The target is a CRISPR type III-associated protein domain-containing protein from Bacteroidales, or possibly one domain of it: MKTAAYMIHCLTNMHVGKGDATYEVVDKCVQRDVTTGMPCIYSSSLKGALRQFFSKQGFAELNYVFGKDQSRDKKNNGNEKNEEEHSVGNFTFFQANLLAYPVQTTQEGATYILKTNKALQESIKELAKLLSAPSNIEDLLPEGIEKDLSNEALEQLPVIARNQLDNGKSENLWYEEVVPAESRFVFFVSYDDEEIFAKFDKIIQEGVIQIGANGSIGYGFCKIANVTNPFKK

The starting design is a 77-residue minibinder: GLAEKLRELKKKYLNNDEALKKFVEESGMSAEELQMLAVQLVLVFFGTEESDEGERLAFKIEFYYLNYQQRKIAEAQ

Backbone model:
């Protein structure tokens, strides 16, 4: 079993929803780690988004990597070895944790400083240790990053007002949190087949991948880079 | 085509933040229309020599729209 590390670079604002409506001012919140409260992308949401992307790319080993979806393929249904290999998936996808967040520096000029903090780094470091991953946290940090990100910035994510029209008039207004464009997440993948991983690794880095809700209207477009060995690249 | 229109948008707004902010706030475009414009800038130029500029302009559109939304929400309260 080997482990790779990936960085998600958000190119547009992203909303990976928690799934439950709230009765507070913000109607739809993003996924957050239950122990740290930090924004994250649960492994199921991440795996689902990646599966859709790889399916669209015609990835031949889709079921080997991701497992079968709920609608079974007739060709796989009668083969004992094929069913066993495809039922669970042979790659393991771990939760993506926020590493870096863009803090606006001016009200004009669209300037920002990318920031992290110790809590964000420790969440990734602890998971890397559990997986025996070779990543050094300092090697993952984008150049020029500052390490003083406040907890308030992450507790008070920006929101977008959404509007449902009825008969051409505003009927319902609701608010959704967003993780802003230029945010960075890190996740790990454990894999058991080097040849299949090489194909997977190439495909995941060649496209713009949609993660989270509202992809049909432009949310959650990201690029993903392998960061397992950042100094050698 | 679409790429040519997006290049004209890039020429007009990428380095003119005052004009871009005004465009975002006053164009009458919905959140969804502005979001799709940002996505088009990212997707059309992906993998080309213009990809960095496409991403920069997409970010600026979303930056100014997000700030506009925060201001409008605060004014309503």
């Amino acid at each position: 079993m080997k482990t790779a590390a990936y960085m998600i670079h958000c190119l547009t604002n992203m909303h990976v929803g928690k799934g439950d409506a709230t009765y507070e001012v913000v109607d739809k919140c993003v996924q957050r780690d239950v122990t740290t409260g930090m924004p994250c992308i649960y492994s199921s949401s991440l795996k689902g988004a990646l599966r859709q992307f790889f399916s669209k790319q015609g990835f031949a080993e889709l079921n080997y990597v991701f497992g079968k979806d709920q609608s079974r393929d007739k060709k796989n249904n009668g083969n004992e070895k094929n069913e066993e290999e495809h039922s669970v998936g042979n790659f393991t996808f771990f939760q993506a944790n926020l590493l870096a967040y863009p803090v606006q520096t001016t009200q004009e000029g669209a300037t920002y400083i990318l920031k992290t903090n110790k809590a964000l780094q420790e969440s990734i470091k602890e998971l890397a240790k559990l997986l025996s991953a070779p990543s050094n946290i300092e090697d993952l940090l984008p150049e020029g990053i500052e390490k003083d990100l406040s907890n308030e910035a992450l507790e008070q994510l920006p929101v977008i007002a959404r509007n449902q029209l009825d008969n051409g008039k505003s009927e319902n207004l609701w608010y959704e949190e967003v993780v802003p464009a230029e945010s960075r997440f890190v996740f790990f993948v454990s894999y058991d087949d080097e040849e299949i991983f090489a194909k997977f690794d190439k495909i995941i880095q060649e496209g713009v991948i949609q993660i989270g809700a509202n992809g049909s209207i432009g949310y959650g477009f990201c690029k993903i880079a392998n960061v397992t060995n950042p100094f050698k690249k | 085509g679409l790429a040519e229109k997006l290049r004209e948008l890039k020429k007009k707004y990428l380095n003119n933040d005052e004009a871009l902010k005004k465009f975002v706030e006053e164009s009458g475009m919905s959140a969804e229309e502005l979001q799709m414009l940002a996505v088009q800038l990212v997707l059309v130029f992906f993998g080309t020599e213009e990809s960095d500029e496409g991403e920069r302009l997409a970010f600026k559109i979303e930056f100014y729209y997000l700030n506009y939304q925060q201001r409008k929400i605060a004014e309503a309260q």

The binder meets the site mainly through two helices. Helix 3 and the loop after it lie against target residues including Val208, Ile217, Gly218 and Phe221. Helix 4 runs past the target's Leu11 to Asn13 loop, its Ala110 region and its Pro158 to Ala161 stretch. Every structure and effect described here is predicted, and none comes from a measurement.

## Mutant 1: position 46

What does serine in place of Phe46 do in the binder's loop?

Prediction: The edit is computed to be unfavorable. The phenylalanine ring rests on target Glu206, Gly207 and Val208, whereas serine only grazes Val208, probably leaving too much of this patch uncovered. Phe46 stays.

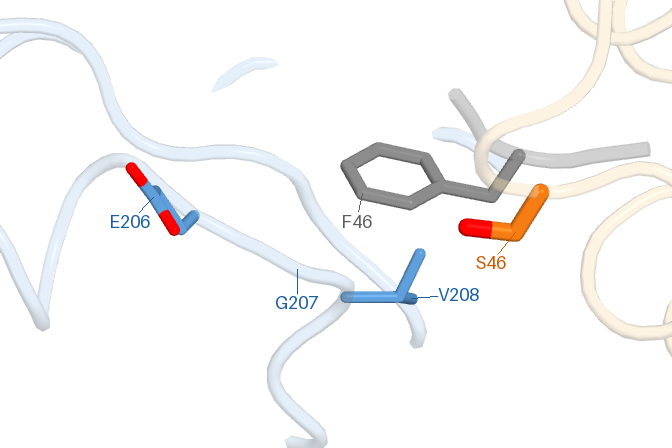
Serine (orange) in place of Phe46 (gray), with target Glu206, Gly207 and Val208 in blue. Dashes in these pictures mark polar contacts in a single prediction; the text goes by what most predictions agree on, which may be fewer bonds.

## Mutant 2: position 32

How does aspartate in place of Glu32 fare in helix 3?

Prediction: Predicted affinity increases. Both acids touch target Ile217, but aspartate also forms a salt bridge with target Arg162. The shorter side chain seems to position the same charge better. This becomes the best design so far.

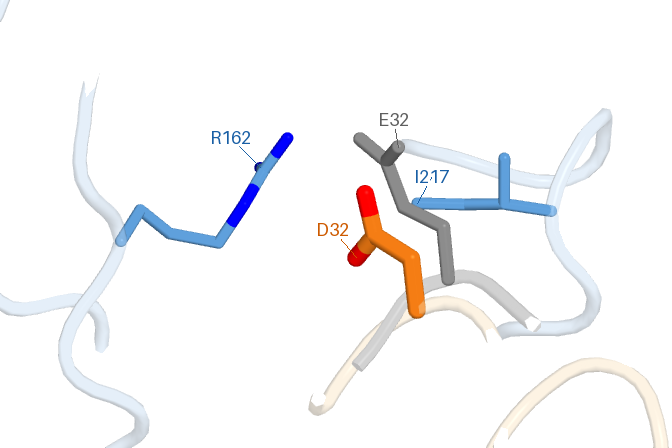
Aspartate in place of Glu32, beside target Arg162 and Ile217.

## Mutant 3: positions 55 and 59

What if helix 4 carries isoleucine in place of Glu55 and lysine in place of Phe59?

Prediction: The pair is computed to be unfavorable and is dropped. Isoleucine still touches target Leu11 but cannot keep the salt bridge to target Lys223. Lysine hydrogen bonds to the target's Tyr112 and pairs with its Glu182, yet gives up the ring's contacts with target Pro102 and Ala181. Either edit could be responsible.

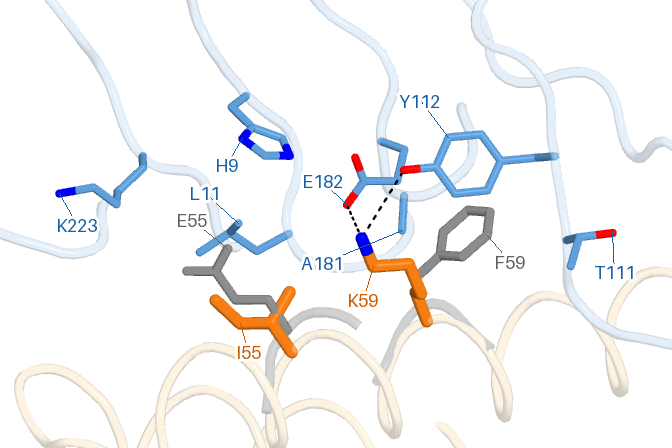
Isoleucine in place of Glu55 and lysine in place of Phe59, near target Leu11, Tyr112, Glu182 and Lys223.

## Mutant 4: position 46

How does the binder's loop respond to glutamate in place of Phe46?

Prediction: Predicted affinity decreases. Glutamate reaches target Val208 and makes a salt bridge with target Lys223, but loses the target's Glu206 and Gly207. A charge pair apparently cannot replace the broad face of the ring, which is retained.

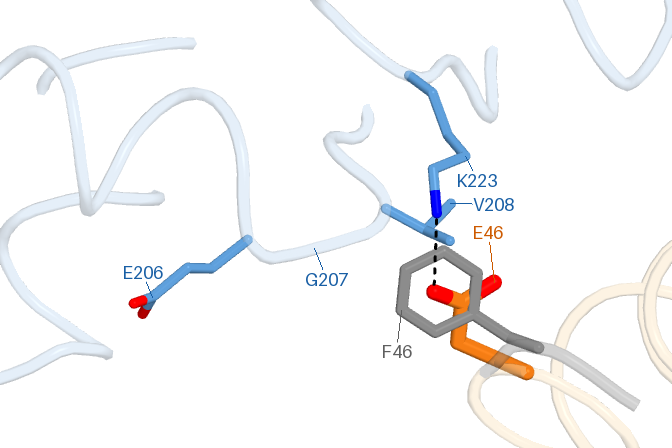
Glutamate in place of Phe46, with target Glu206, Gly207, Val208 and Lys223.

## Mutant 5: position 65

What comes of methionine in place of Tyr65, in helix 4?

Prediction: Computed affinity is about the same. Tyrosine has no stable partner in the best design so far, while flexible, nonpolar methionine settles against target Ile160. That contact brings no clear benefit, and the edit is set aside.

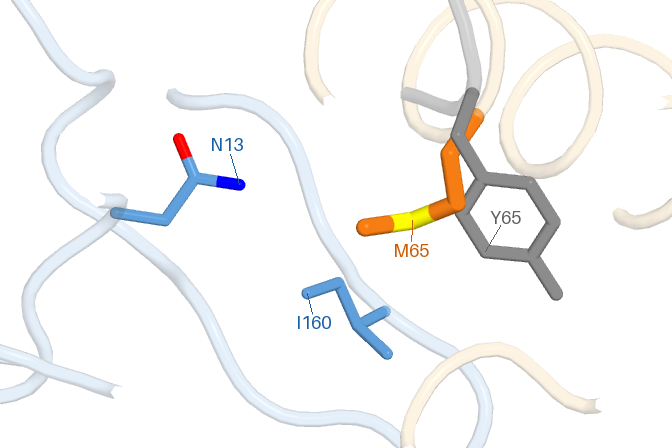
Methionine in place of Tyr65, near target Asn13 and Ile160.

## Mutant 6: position 62

What is the effect of glutamine in place of Glu62, also in helix 4?

Prediction: This edit is computed to be favorable and is carried forward. Glutamate hydrogen bonds to the backbone and side chain of target Asn13. Glutamine bonds to the backbones of target Leu11 and Asn13. Its amide can donate hydrogen bonds as well as accept them, which may suit this loop better than a carboxylate does.

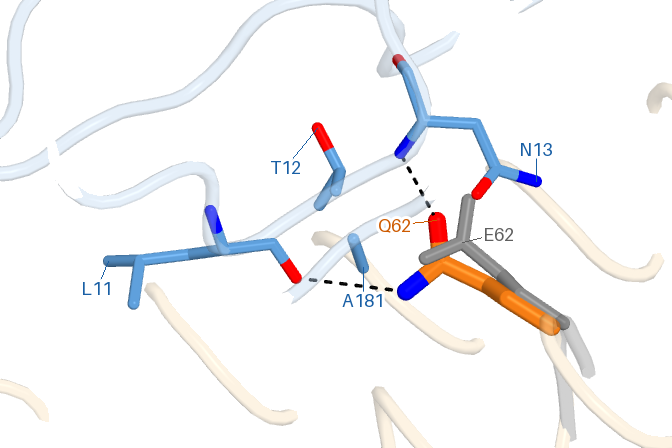
Glutamine in place of Glu62, with target Leu11, Thr12 and Asn13.

## Mutant 7: position 32

What happens in helix 3 with valine in place of Asp32?

Prediction: Predicted affinity decreases, so Asp32 remains. Valine preserves the contact with target Ile217 but loses the salt bridge to target Arg162 and a hydrogen bond to target Tyr219. Those polar interactions likely explain aspartate's advantage.

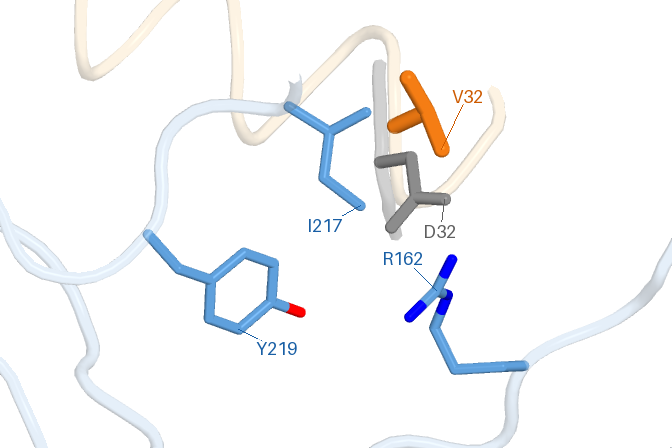
Valine in place of Asp32, beside target Arg162, Ile217 and Tyr219.

## Mutant 8: position 66

How does phenylalanine in place of Leu66 work out in helix 4?

Prediction: It is computed to be strongly unfavorable. Leucine nestles among target Pro158, Ile160, Val178 and Pro180, and phenylalanine keeps only Pro158. Both are hydrophobic, so the ring's size and shape are the likely problem. Leu66 is kept.

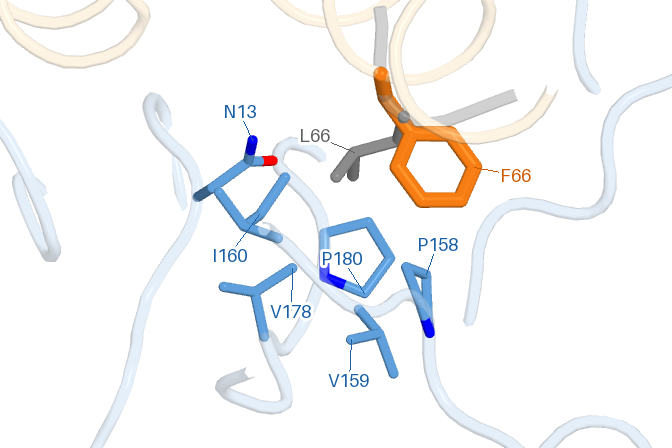
Phenylalanine in place of Leu66, with target Pro158, Ile160, Val178 and Pro180.

## Mutant 9: position 64

What about phenylalanine in place of Tyr64, on the same helix?

Prediction: Predicted affinity holds roughly steady. Either ring lies against target Thr111, suggesting that the hydroxyl adds little here. The design keeps Tyr64.

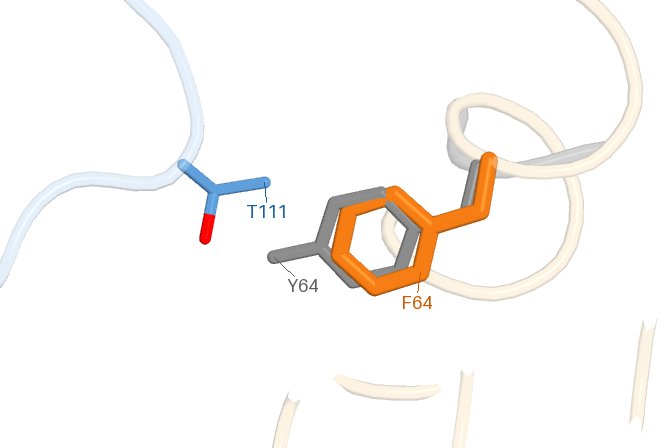
Phenylalanine in place of Tyr64, next to target Thr111.

## Mutant 10: position 10

What does isoleucine in place of Lys10 do in helix 1?

Prediction: The edit is computed to be about neutral and is not adopted. Neither side chain makes lasting contact with the target, which probably explains why removing the charge matters so little.

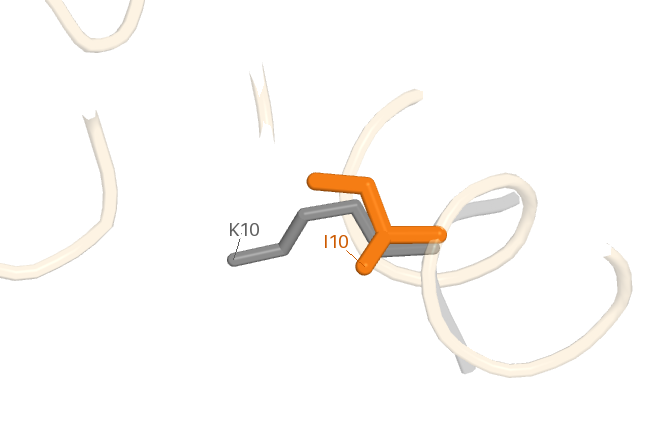
Isoleucine in place of Lys10, with no target residue near enough to show.

## Mutant 11: positions 46 and 60

How do isoleucine in place of Phe46, in the loop, and asparagine in place of Lys60, in helix 4, fare together?

Prediction: Predicted affinity decreases sharply, and neither edit is kept. Asparagine hydrogen bonds to target Thr111, which lysine only brushes. Isoleucine retains target Lys223 but loses the target's Glu206 to Val208 stretch. The binder's Glu55 also loses its salt bridge, and its Gln62 the bond to target Leu11. A cost for removing the ring would fit the other Phe46 mutants, but these two edits cannot be separated.

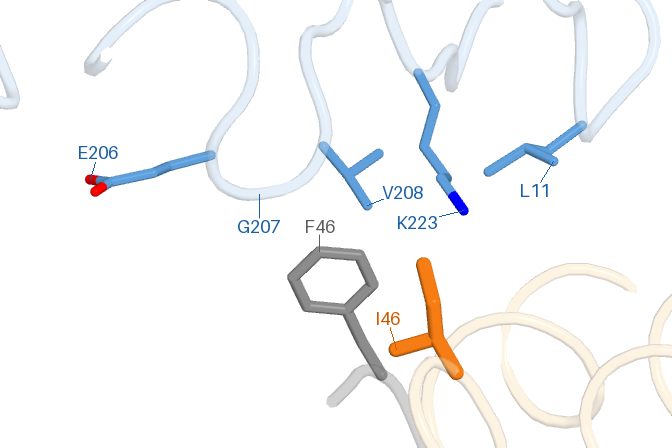
Isoleucine in place of Phe46, with target Glu206, Gly207, Val208 and Lys223.

## Mutant 12: position 35

What follows from arginine in place of Gln35, in helix 3?

Prediction: The change is computed to be highly unfavorable. Glutamine hydrogen bonds to the backbone of target Gly218. Arginine bonds instead to the target's Ile217 backbone and Tyr219, but brings positive charge close to target Arg162, while binder Asp32 loses its bond to Tyr219. Repulsion plausibly outweighs the new bonds. Gln35 stays.

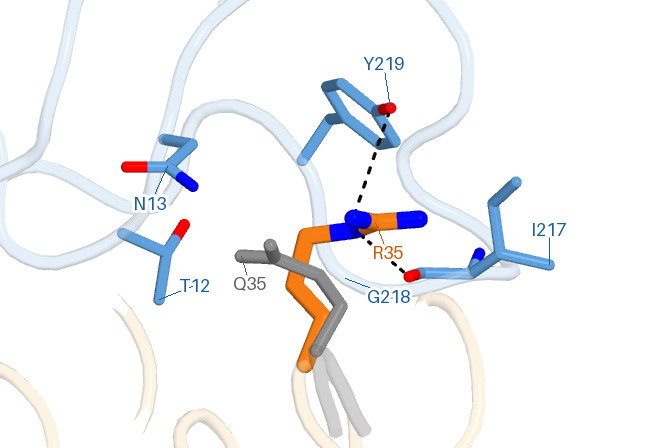
Arginine in place of Gln35, near target Ile217, Gly218 and Tyr219.

## Mutant 13: position 36

What if helix 3 has glutamate in place of Met36?

Prediction: There is little change in predicted affinity, and Met36 is retained. Both residues lean on target Ile217, so the carbon portion of glutamate's side chain may be enough for this contact.

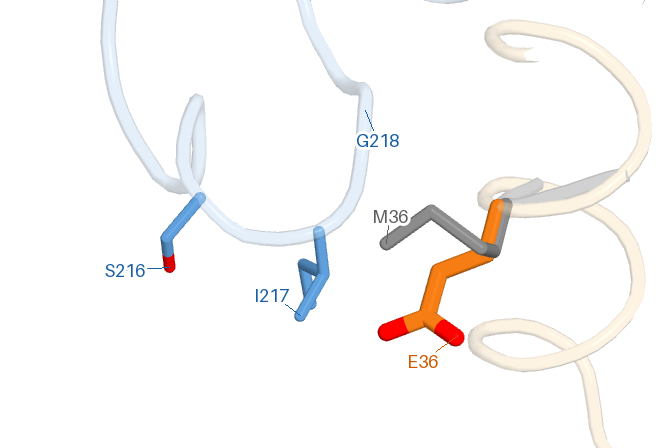
Glutamate in place of Met36, beside target Ser216, Ile217 and Gly218.

## Mutant 14: position 70

How does helix 4 take isoleucine in place of Gln70?

Prediction: Predicted affinity decreases greatly, so Gln70 stays. Glutamine touches target Pro158 and hydrogen bonds to the backbone of target Val159, a bond isoleucine's side chain cannot make. That loss may matter, but the mutant cannot be placed reliably on the target, leaving its contacts unknown.

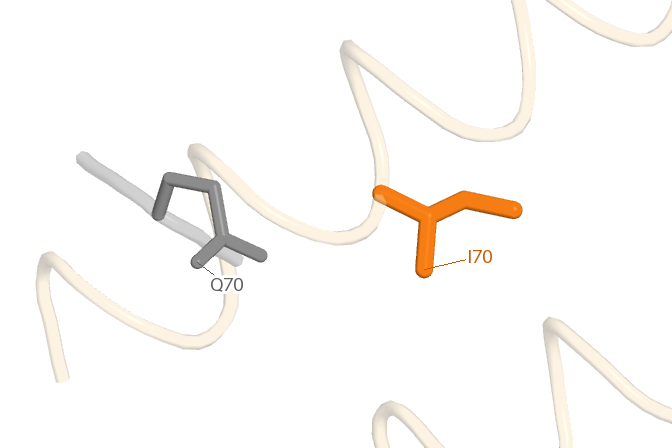
Isoleucine in place of Gln70, with the earlier binder overlaid on the new pose and no target residue near enough to show.

## Mutant 15: positions 39 and 65

What results from glycine in place of Val39, in helix 3, with methionine in place of Tyr65, in helix 4?

Prediction: The combination is computed to be favorable, and both edits are carried forward. Glycine only skims target Thr12, Gly218 and Phe221, which valine presses against, while methionine adds contact with target Ile160. Binder Met36 gains a backbone-to-backbone hydrogen bond with target Ile217, and binder Asp17 engages target Gly109 and Ala110.

Removing valine's bulk may let helix 3 settle closer. Methionine alone is about neutral in an earlier design, but glycine is never tested alone, so the gain belongs to the pair.

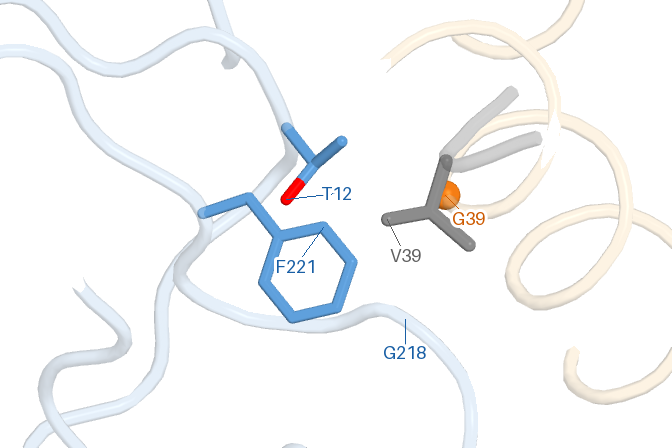
Glycine in place of Val39, with target Thr12, Gly218 and Phe221.

## Mutant 16: positions 38 and 42

What do leucine in place of Ala38 and tryptophan in place of Val42 do in helix 3?

Prediction: Predicted affinity decreases steeply, and both edits are discarded. Leucine, like alanine, hardly reaches target Thr12. Tryptophan keeps valine's contacts with target Leu11 and Phe221 but loses target Val208, as does binder Leu43. The added bulk may disturb the helix's fit, though neither edit can be singled out.

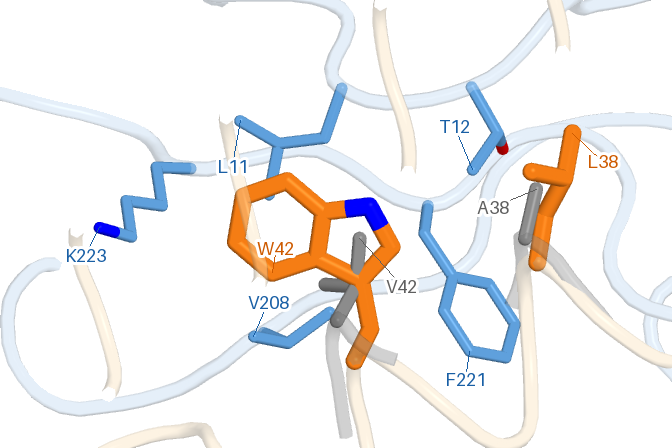
Leucine in place of Ala38 and tryptophan in place of Val42, near target Leu11, Thr12, Val208 and Phe221.

## What this target wants

The best design overall is mutant 15, with aspartate in place of Glu32, glycine in place of Val39, glutamine in place of Glu62 and methionine in place of Tyr65: GLAEKLRELKKKYLNNDEALKKFVEESGMSADELQMLAGQLVLVFFGTEESDEGERLAFKIQFYMLNYQQRKIAEAQ

Its predicted affinity is far higher than the starting design's, and its interface is modelled with confidence.

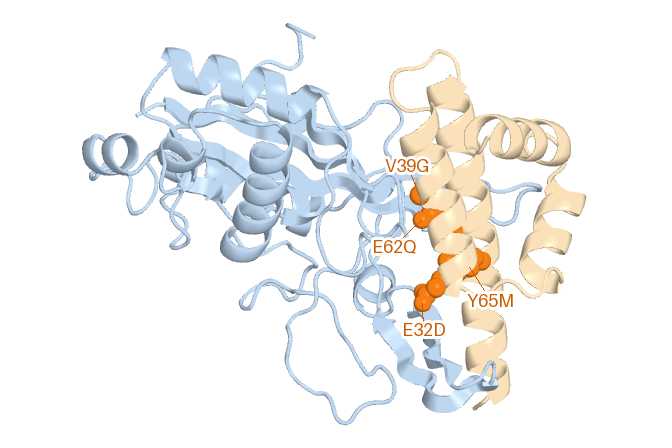
The final complex, with the target pale blue, the binder pale orange and side chains that differ from the start as orange spheres.

The predictions favor well-placed polar groups on the binder: a short acid at 32 for target Arg162, and glutamines at 35, 62 and 70 that hydrogen bond to the target's backbone. For packing, they favor phenylalanine at 46 across target Glu206 to Val208, and leucine at 66 against target Pro158 and Ile160. Support for the binder's Gly39 with Met65, Glu55 with Phe59, and Ala38 with Val42 comes only in pairs. Positions 10, 36 and 64 each tolerate the one substitution tried.

On the same predicted evidence, a binder should avoid arginine at 35, branched nonpolar residues at 32 or 70, loss of the ring at 46, and extra bulk at 66 or at 38 and 42 together.